# Side-chain changes in a nanobody against a Methanocella heavy-metal-associated domain protein

A helical glutamate, touched by three residues of the starting nanobody, stood out at this site on a Methanocella cation transport ATPase with a heavy-metal-associated domain. All structures and binding effects described here were computed, and none was measured.

Target sequence: MEAKEQKKVVLMLENLSCPDCAMKIGAALKHSKGVFDAEVLYTTSKVRVVYDPKLTKAENFVKIIEDIGYGVKEIKHLS

Starting nanobody: EVQLVESGGGLVQAGGSLRLSCAASGSISNIIYSRWYRQAPGKQRELVASILSSGSTRYVDSVKGRFTISRDNAENTLYLQMNSLKPEDTAVYYCWDLDDSYDGRGYWGQGTQVTVSS

In silico complex, binder last:
């Protein structure tokens, strides 16, 4: 049994002003390939994603967020 | 450090075309997301178009069908082809790139003036 590799990123969004949009972003990321967890930090317009780097990458999260209508202005890789 | 330099702006008659370029200088390894913005006098800066390194694009409604964003990944150069230009397209155009070499950081160009005369 192989241990799963996990990475964490925080994506800083342009203004996240719609609670329903925040919920859509969280749900879309949680259901995307290779994502273990996603948390939307509404008050700071941040999204934290825990993922398998063999299956996905931060660019895919940017695409999901852009498709919902929000821009990503910065990415912080946590580990 | 990344520096972005826009070029291709100028004065053009309504109905004309311009092609803007945005060249990244310095050590660039992983631009994943790029945008063009514009700012007309007395107005807030607004998004014009965006492109992901995968080729996926988005446009604001006012430029759809007239403007095309594209990117040459080998040269790290972002383009905006502007056709059927209107006086309301007059603005300073800025490029913006997200480089994800370490942490994803956004970098701004200095801007290039586009003036469309009637």
């Amino acid at each position: 049994m192989e241990a799963k590799e996990q990475k964490k990123v925080v994506l800083m969004l342009e203004n996240l002003s719609c609670p329903d949009c925040a919920m859509k972003i969280g749900a879309a990321l949680k259901h995307s390939k290779g994502v273990f967890d996603a948390e939307v930090l509404y008050t700071t317009s941040k999204v934290r994603v825990v993922y398998d780097p063999k299956l996905t990458k931060a660019e895919n999260f940017v695409k999901i967020i852009e498709d919902i209508g929000y821009g990503v202005k910065e990415i912080k890789h946590l580990s | 450090e990344v520096q972005l330099v826009e070029s291709g702006g100028g004065l053009v008659q309504a109905g004309g075309s311009l092609r803007l370029s945005c060249a990244a200088s310095g050590s660039i390894s992983n631009i994943i997301y790029s945008r063009w913005y514009r700012q007309a006098p007395g107005k807030q800066r607004e998004l014009v178009a965006s492109i992901l390194s995968s080729g996926s694009t988005r446009y604001v409604d006012s430029v759809k069908g007239r403007f095309t964003i594209s990117r040459d990944n080998a040269e790290n150069t972002l383009y905006l082809q502007m056709n059927s230009l209107k006086p309301e397209d007059t603005a300073v155009y800025y490029c913006w790139d997200l480089d994800d070499s370490y942490d994803g950081r956004g970098y701004w160009g200095q801007g290039t003036q586009v003036t469309v005369s009637s």

Numbering runs sequentially along each chain. That glutamate, Glu66, shared a target helix with Glu59, Val62 and Lys63, facing the binder's CDR1 and CDR2. CDR3 lay along the target strand from Lys73 to His77. Each round modified the parent, meaning the best design up to then.

## Round 1: Tyr33Val

Tyr33Val in CDR1 was predicted to stabilize the complex. Tyrosine had packed against target Val62, Glu66 and Val72 and hydrogen-bonded to Glu66, whereas valine only grazed Val62 and Glu66. Binder Ser50 and Arg58 also lost hydrogen bonds to Glu66, but Ile32 reached target Val62 and Asp100 reached Ile75. The smaller side chain may have let the loops settle better. This variant became the parent.

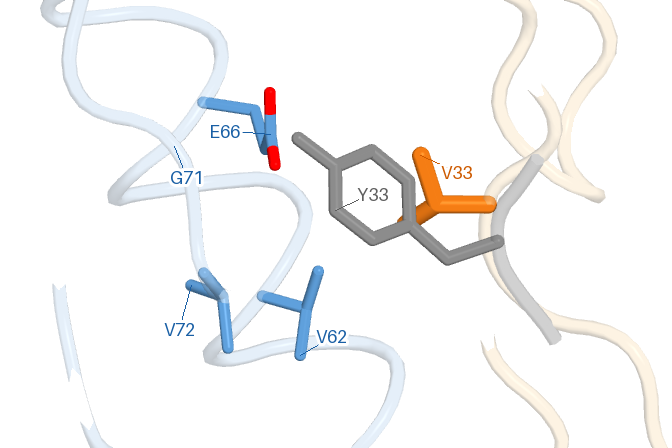
Tyr33Val near target Val62, Glu66 and Val72, with the old side chain gray, the new one orange and target residues blue. These views use one predicted model apiece and draw its polar contacts as dashes; a bond that most other predictions lack is treated as absent in the text.

## Round 2: Asp103Thr

Asp103Thr in CDR3 sharply lowered predicted affinity. Aspartate had hydrogen-bonded to the backbone of target His77, while threonine merely brushed Ile75, and binder Asp100 stopped packing on Ile75. A loosened CDR3 apparently outweighed the return of binder Arg58's bond to the Glu66 backbone.

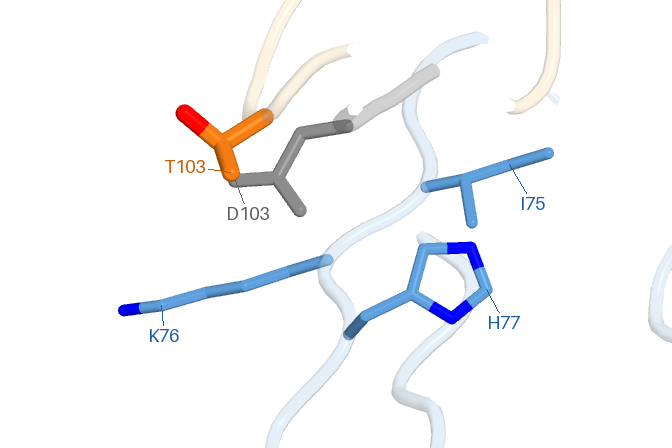
Asp103Thr beside target Ile75, Lys76 and His77.

## Round 3: Asp100Glu

The Asp100Glu variant was modelled as a much weaker binder than the parent. In CDR3, aspartate had packed on target Ile75 and His77 and hydrogen-bonded to His77. Glutamate, one methylene longer, made only glancing contact with these and with Ala58 and Glu59, apparently finding no replacement bond.

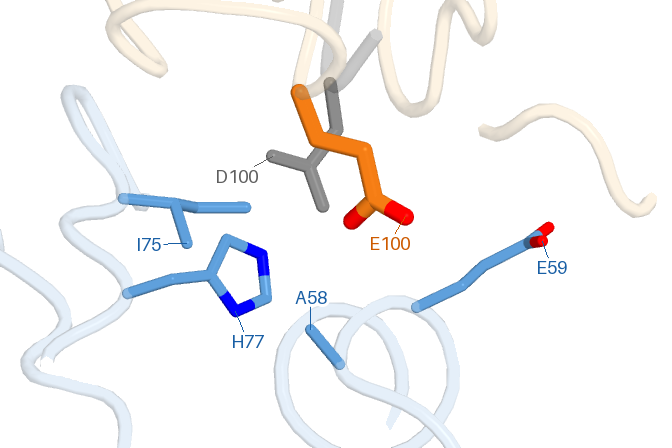
Asp100Glu among target Ala58, Glu59, Ile75 and His77.

## Round 4: Arg105Lys

Put simply, Arg105Lys was predicted to make the nanobody stick less tightly. This CDR3 arginine had no persistent target contact. Lysine packed on target Glu74, but binder Asp100 lost its packing on Ile75, perhaps the costlier effect.

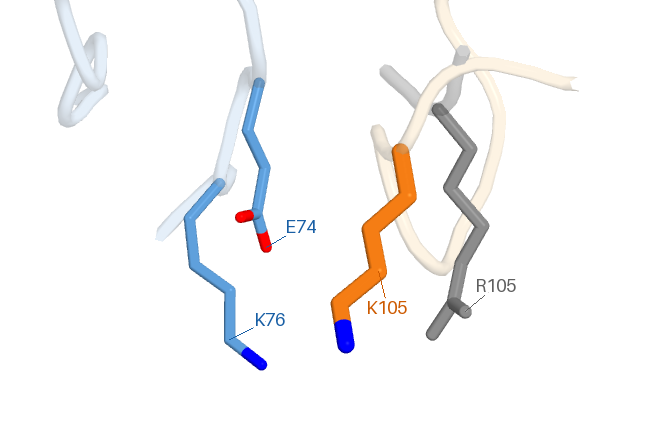
Arg105Lys near target Glu74 and Lys76.

## Round 5: Trp96Asp

Trp96Asp greatly destabilized the modelled complex. The CDR3 tryptophan had rested on target Lys73, and the variant could not be placed reliably. Although aspartate complements lysine's charge, it probably could not replace a broad ring against the lysine's hydrocarbon stem.

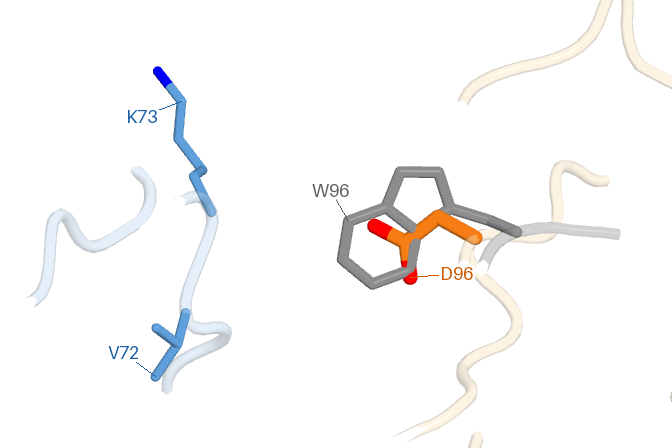
Trp96Asp beside target Val72 and Lys73.

## Round 6: Leu52Pro and Gly104Ala

Together, Leu52Pro and Gly104Ala greatly reduced predicted affinity, leaving no dependable binding geometry. Leu52 in CDR2 had packed on target Lys63 and Glu66, and Gly104 in CDR3 had formed a backbone-to-backbone hydrogen bond with Ile75. Proline restricts the backbone and alanine adds a methyl group, so either could have been responsible.

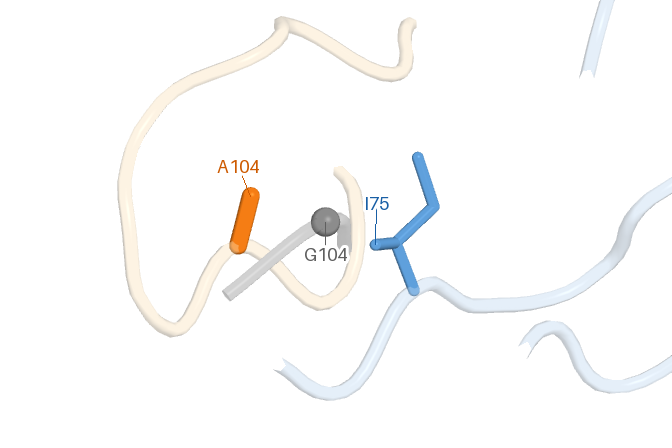
Gly104Ala beside target Ile75.

## Round 7: Arg35Asn

The Arg35Asn variant was predicted to be a far weaker binder. This CDR1 arginine, initially paired with target Glu14, formed a salt bridge with Glu66 in the parent and bonded to the Val72 backbone. Short, neutral asparagine presumably could not do both, and its placement was uncertain.

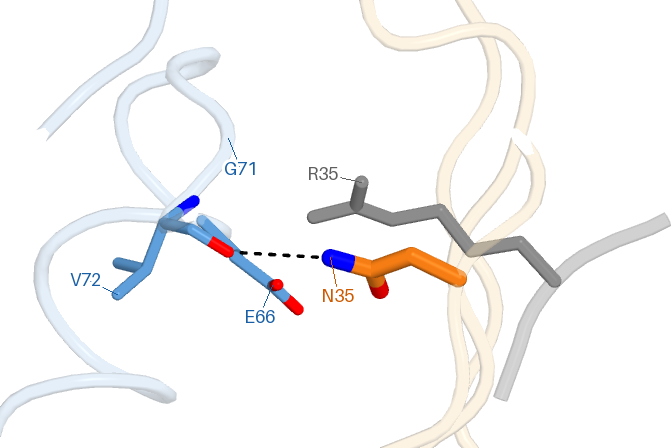
Arg35Asn near target Glu66, Gly71 and Val72.

## Round 8: Leu98Met

With Leu98Met in CDR3, the nanobody was expected to hold far less tightly. Leucine had packed on target Ile75, and methionine yielded no trustworthy model of the complex. Both are hydrophobic, suggesting that shape mattered.

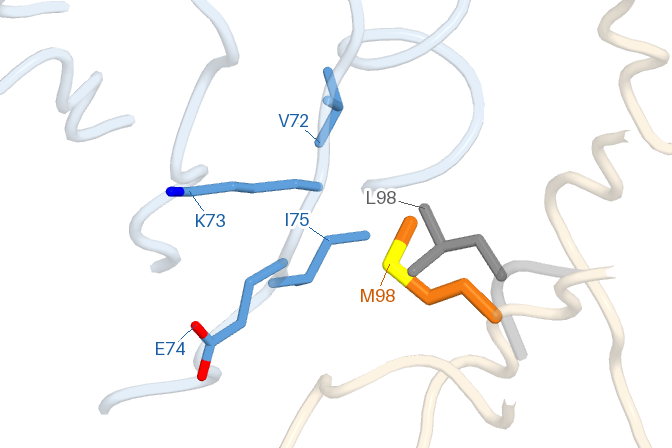
Leu98Met along target Val72 to Ile75.

## Round 9: Asp100Phe

Asp100Phe was computed to destabilize the complex severely, leaving its arrangement unresolved. Phenylalanine could not reproduce aspartate's hydrogen bond to target His77, and its ring may have crowded Ile75.

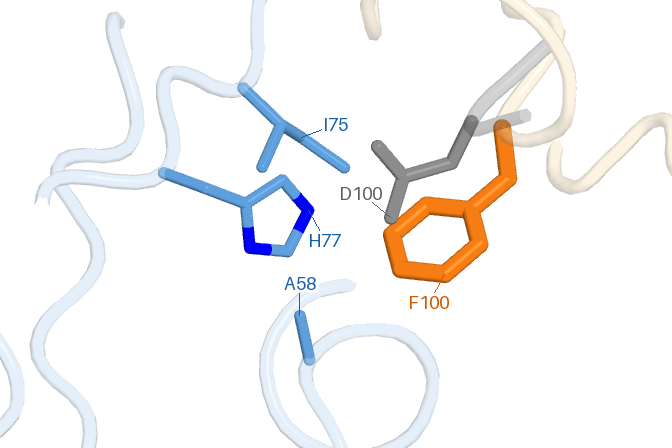
Asp100Phe near target Ala58, Ile75 and His77.

## Round 10: Gly104Phe

Gly104Phe lowered predicted affinity by a wide margin, and no reliable placement emerged. Glycine's backbone bond to target Ile75 required close approach, which a bulky side chain plausibly obstructed.

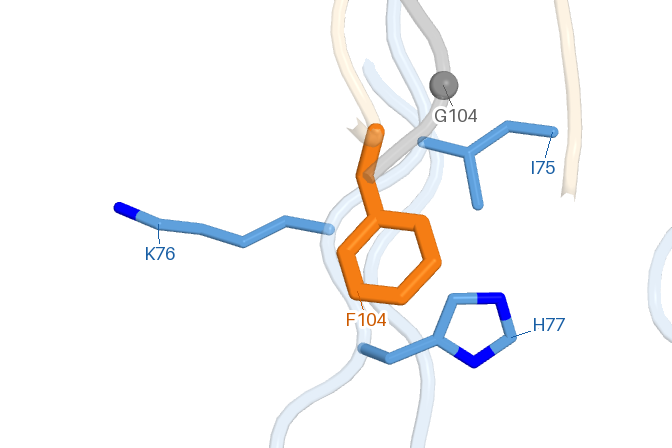
Gly104Phe beside target Ile75, Lys76 and His77.

## Round 11: Ser53Lys and Asp100Glu

The variant combining Ser53Lys and Asp100Glu was the stronger predicted binder and became the parent. In CDR2, serine's hydrogen bond to target Glu59 gave way to a lysine salt bridge. Glu100 exchanged aspartate's contacts with Ile75 and His77 for hydrogen bonds to the Ala58 and Glu59 backbones, while its own backbone bonded to His77. Binder Asn30 gained a bond to Glu59, and Arg105 packed on Glu74.

Asp100Glu alone had fared poorly on the same parent, so Lys53 may have offset the repulsion between Glu100 and target Glu59. Ser53Lys was never tested alone.

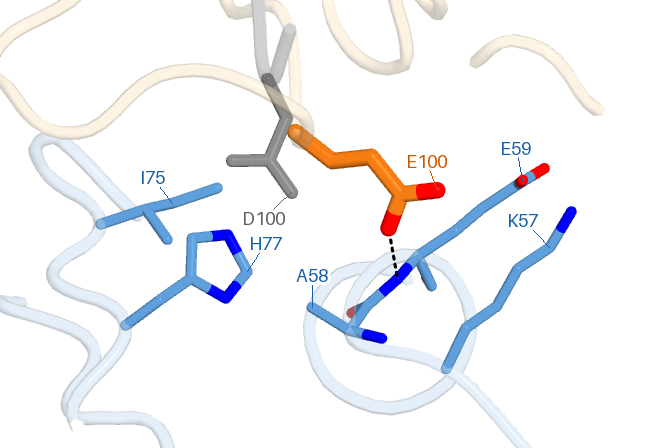
Asp100Glu near target Lys57, Ala58, Glu59, Ile75 and His77.

## Round 12: Glu100Phe

Glu100Phe was predicted to loosen binding greatly, and the variant had no well-defined position on the target. A nonpolar ring could not supply glutamate's hydrogen bonds to the target backbone at Ala58 and Glu59.

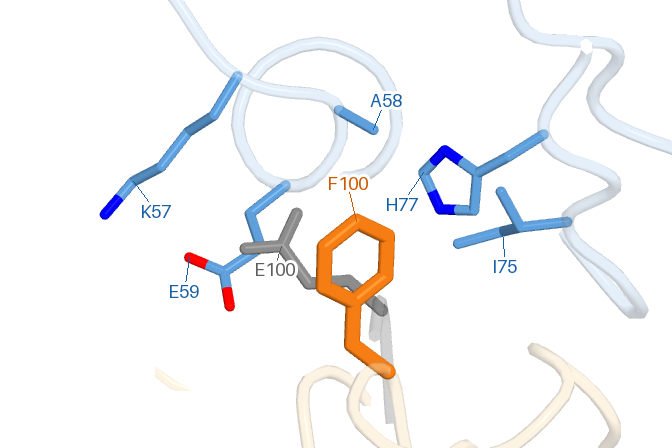
Glu100Phe near target Ala58, Glu59 and His77.

## Round 13: Asn30Tyr and Asp103Met

Asn30Tyr with Asp103Met strongly destabilized the predicted complex. In CDR1, tyrosine lost asparagine's bond to target Glu59 and found no lasting contact. Methionine skimmed Ile75, whereas aspartate had packed on Lys76 and His77 and bonded to the His77 backbone. Binder Lys53 also lost its salt bridge as packing shifted. The two changes' effects could not be separated.

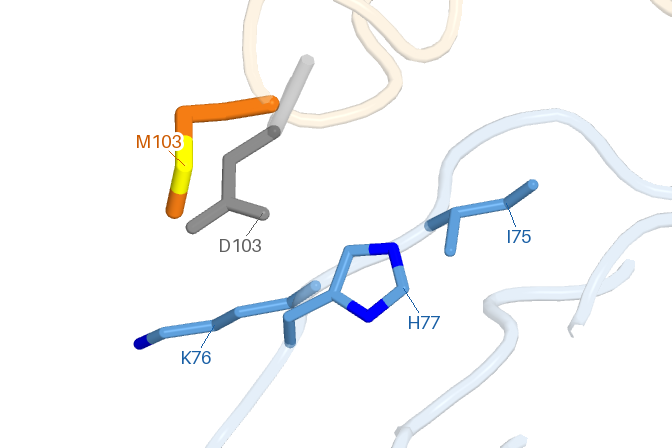
Asp103Met beside target Ile75, Lys76 and His77.

## Round 14: Glu100Trp

Glu100Trp cut modelled affinity steeply. Tryptophan kept the main-chain bond to target His77 but lost glutamate's bonds to Ala58 and Glu59, and binder Asn30 and Ser54 lost their contacts with Glu59 and Lys63. The ring seemed poorly suited to this polar spot.

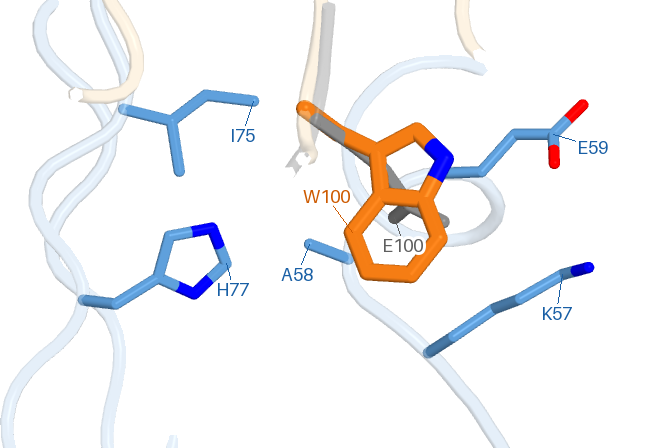
Glu100Trp near target Ala58, Glu59 and His77.

## Round 15: Asp103Thr

On this parent, the Asp103Thr variant was computed to be the stronger binder, and it was carried forward. Unlike in round 2, threonine retained the bond to the target His77 backbone, and it packed on Lys76 as aspartate had. The Lys53 and Glu100 background may have held CDR3 in a suitable position, although no new contact explained the gain.

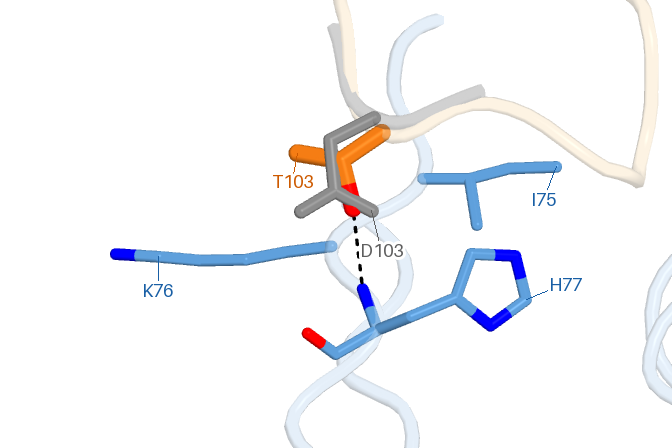
Asp103Thr beside target Ile75, Lys76 and His77.

## Round 16: Glu100Gln

Glu100Gln was expected to make the nanobody adhere much less tightly. Glutamine removed the like-charge pairing with target Glu59 and bonded to its backbone, but lost the Ala58 backbone bond and Lys57 packing. Binder Asn30 also released Glu59. The carboxylate was apparently worth its repulsion.

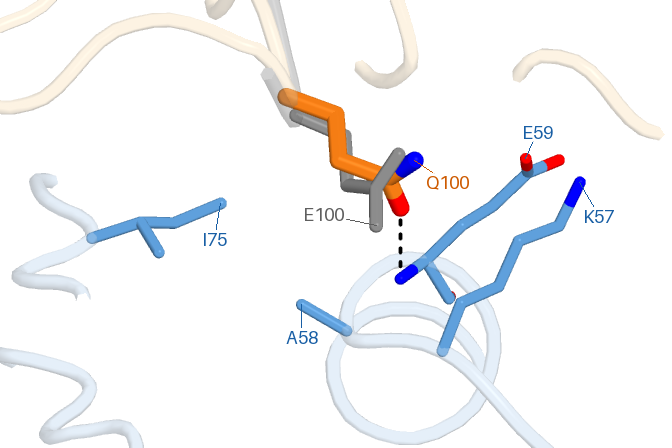
Glu100Gln near target Lys57, Ala58 and Glu59.

## Round 17: Leu52Asn

Leu52Asn was predicted to leave the complex far less stable. Leucine had packed on target Lys63 and Glu66, whereas polar asparagine kept no consistent contact. These charged residues probably offered their hydrocarbon stems as a packing surface.

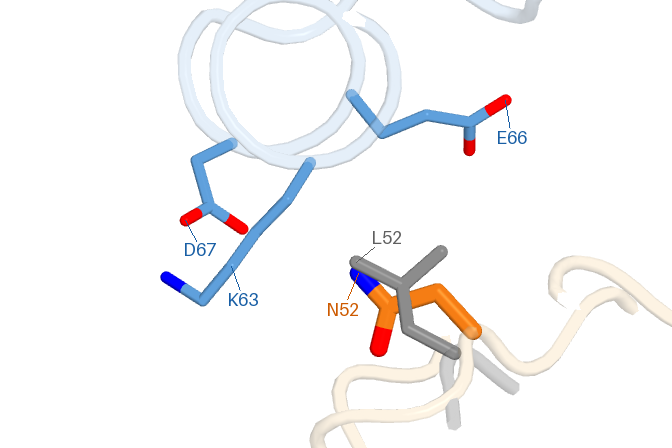
Leu52Asn near target Lys63, Glu66 and Asp67.

## Round 18: Arg35Ser and Glu100Ser

Arg35Ser with Glu100Ser markedly lowered computed affinity and gave no credible bound arrangement. Serines were probably too short to replace arginine's links to target Glu66 and Val72 or glutamate's to Ala58 and Glu59. Neither change was isolated.

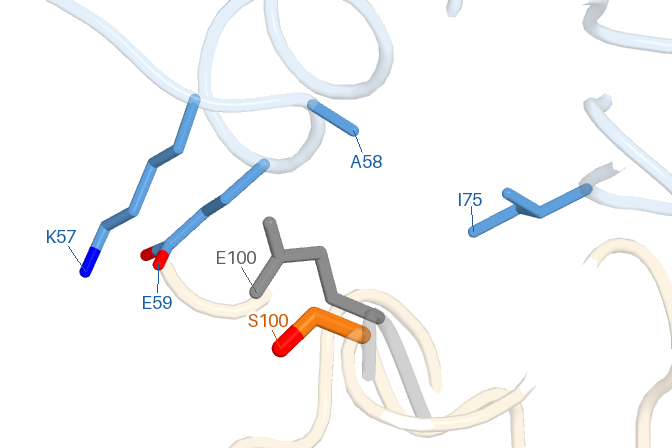
Glu100Ser, overlaid on the parent's pose, near target Lys57, Ala58 and Glu59.

## Round 19: Leu98Ile

The Leu98Ile variant was a much weaker predicted binder. Isoleucine kept leucine's packing on target Ile75 and added Glu74, but binder Thr103 lost both Lys76 and the His77 backbone bond. Branching closer to the backbone may have displaced the loop.

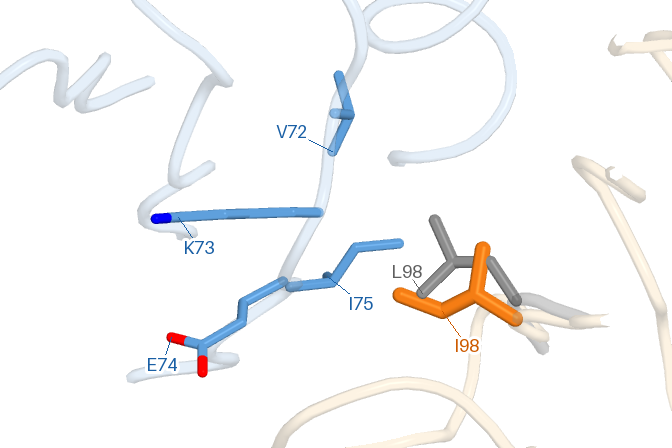
Leu98Ile along target Val72 to Ile75.

## Final design and target preferences

The best design came from round 15 and carried Tyr33Val, Ser53Lys, Asp100Glu and Asp103Thr. Its interface was modelled with confidence, and it was predicted to bind far better than the start.

Final nanobody: EVQLVESGGGLVQAGGSLRLSCAASGSISNIIVSRWYRQAPGKQRELVASILKSGSTRYVDSVKGRFTISRDNAENTLYLQMNSLKPEDTAVYYCWDLDESYTGRGYWGQGTQVTVSS

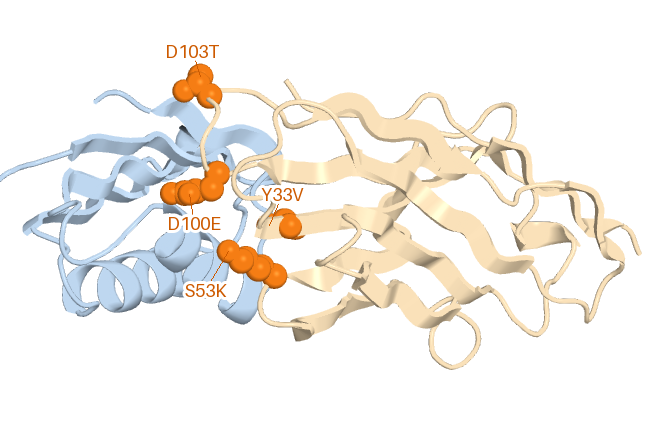
The final complex, with the target pale blue, the binder pale orange and side chains differing from the start as orange spheres.

Along the target helix, the predictions favored positive partners for the glutamates: binder Arg35 and Arg58 at Glu66, and Lys53 at Glu59. They also favored leucine at binder position 52 against target Lys63 and Glu66, and valine over tyrosine at 33. With Lys53 present, glutamate at 100 linked the helix backbone to target His77.

Along the target strand, the favored binder residues were Trp96 on Lys73, Leu98 on Ile75, Gly104 paired with the Ile75 backbone, and Arg105 at Glu74. Threonine at 103, bonded to the His77 backbone, helped only once Lys53 and Glu100 were in place.

The predictions argued against aromatic residues at binder position 100 or neutralizing its charge, bulk at 104, shortening Arg35, small polar replacements for Leu52 or Trp96, and even conservative changes at Leu98.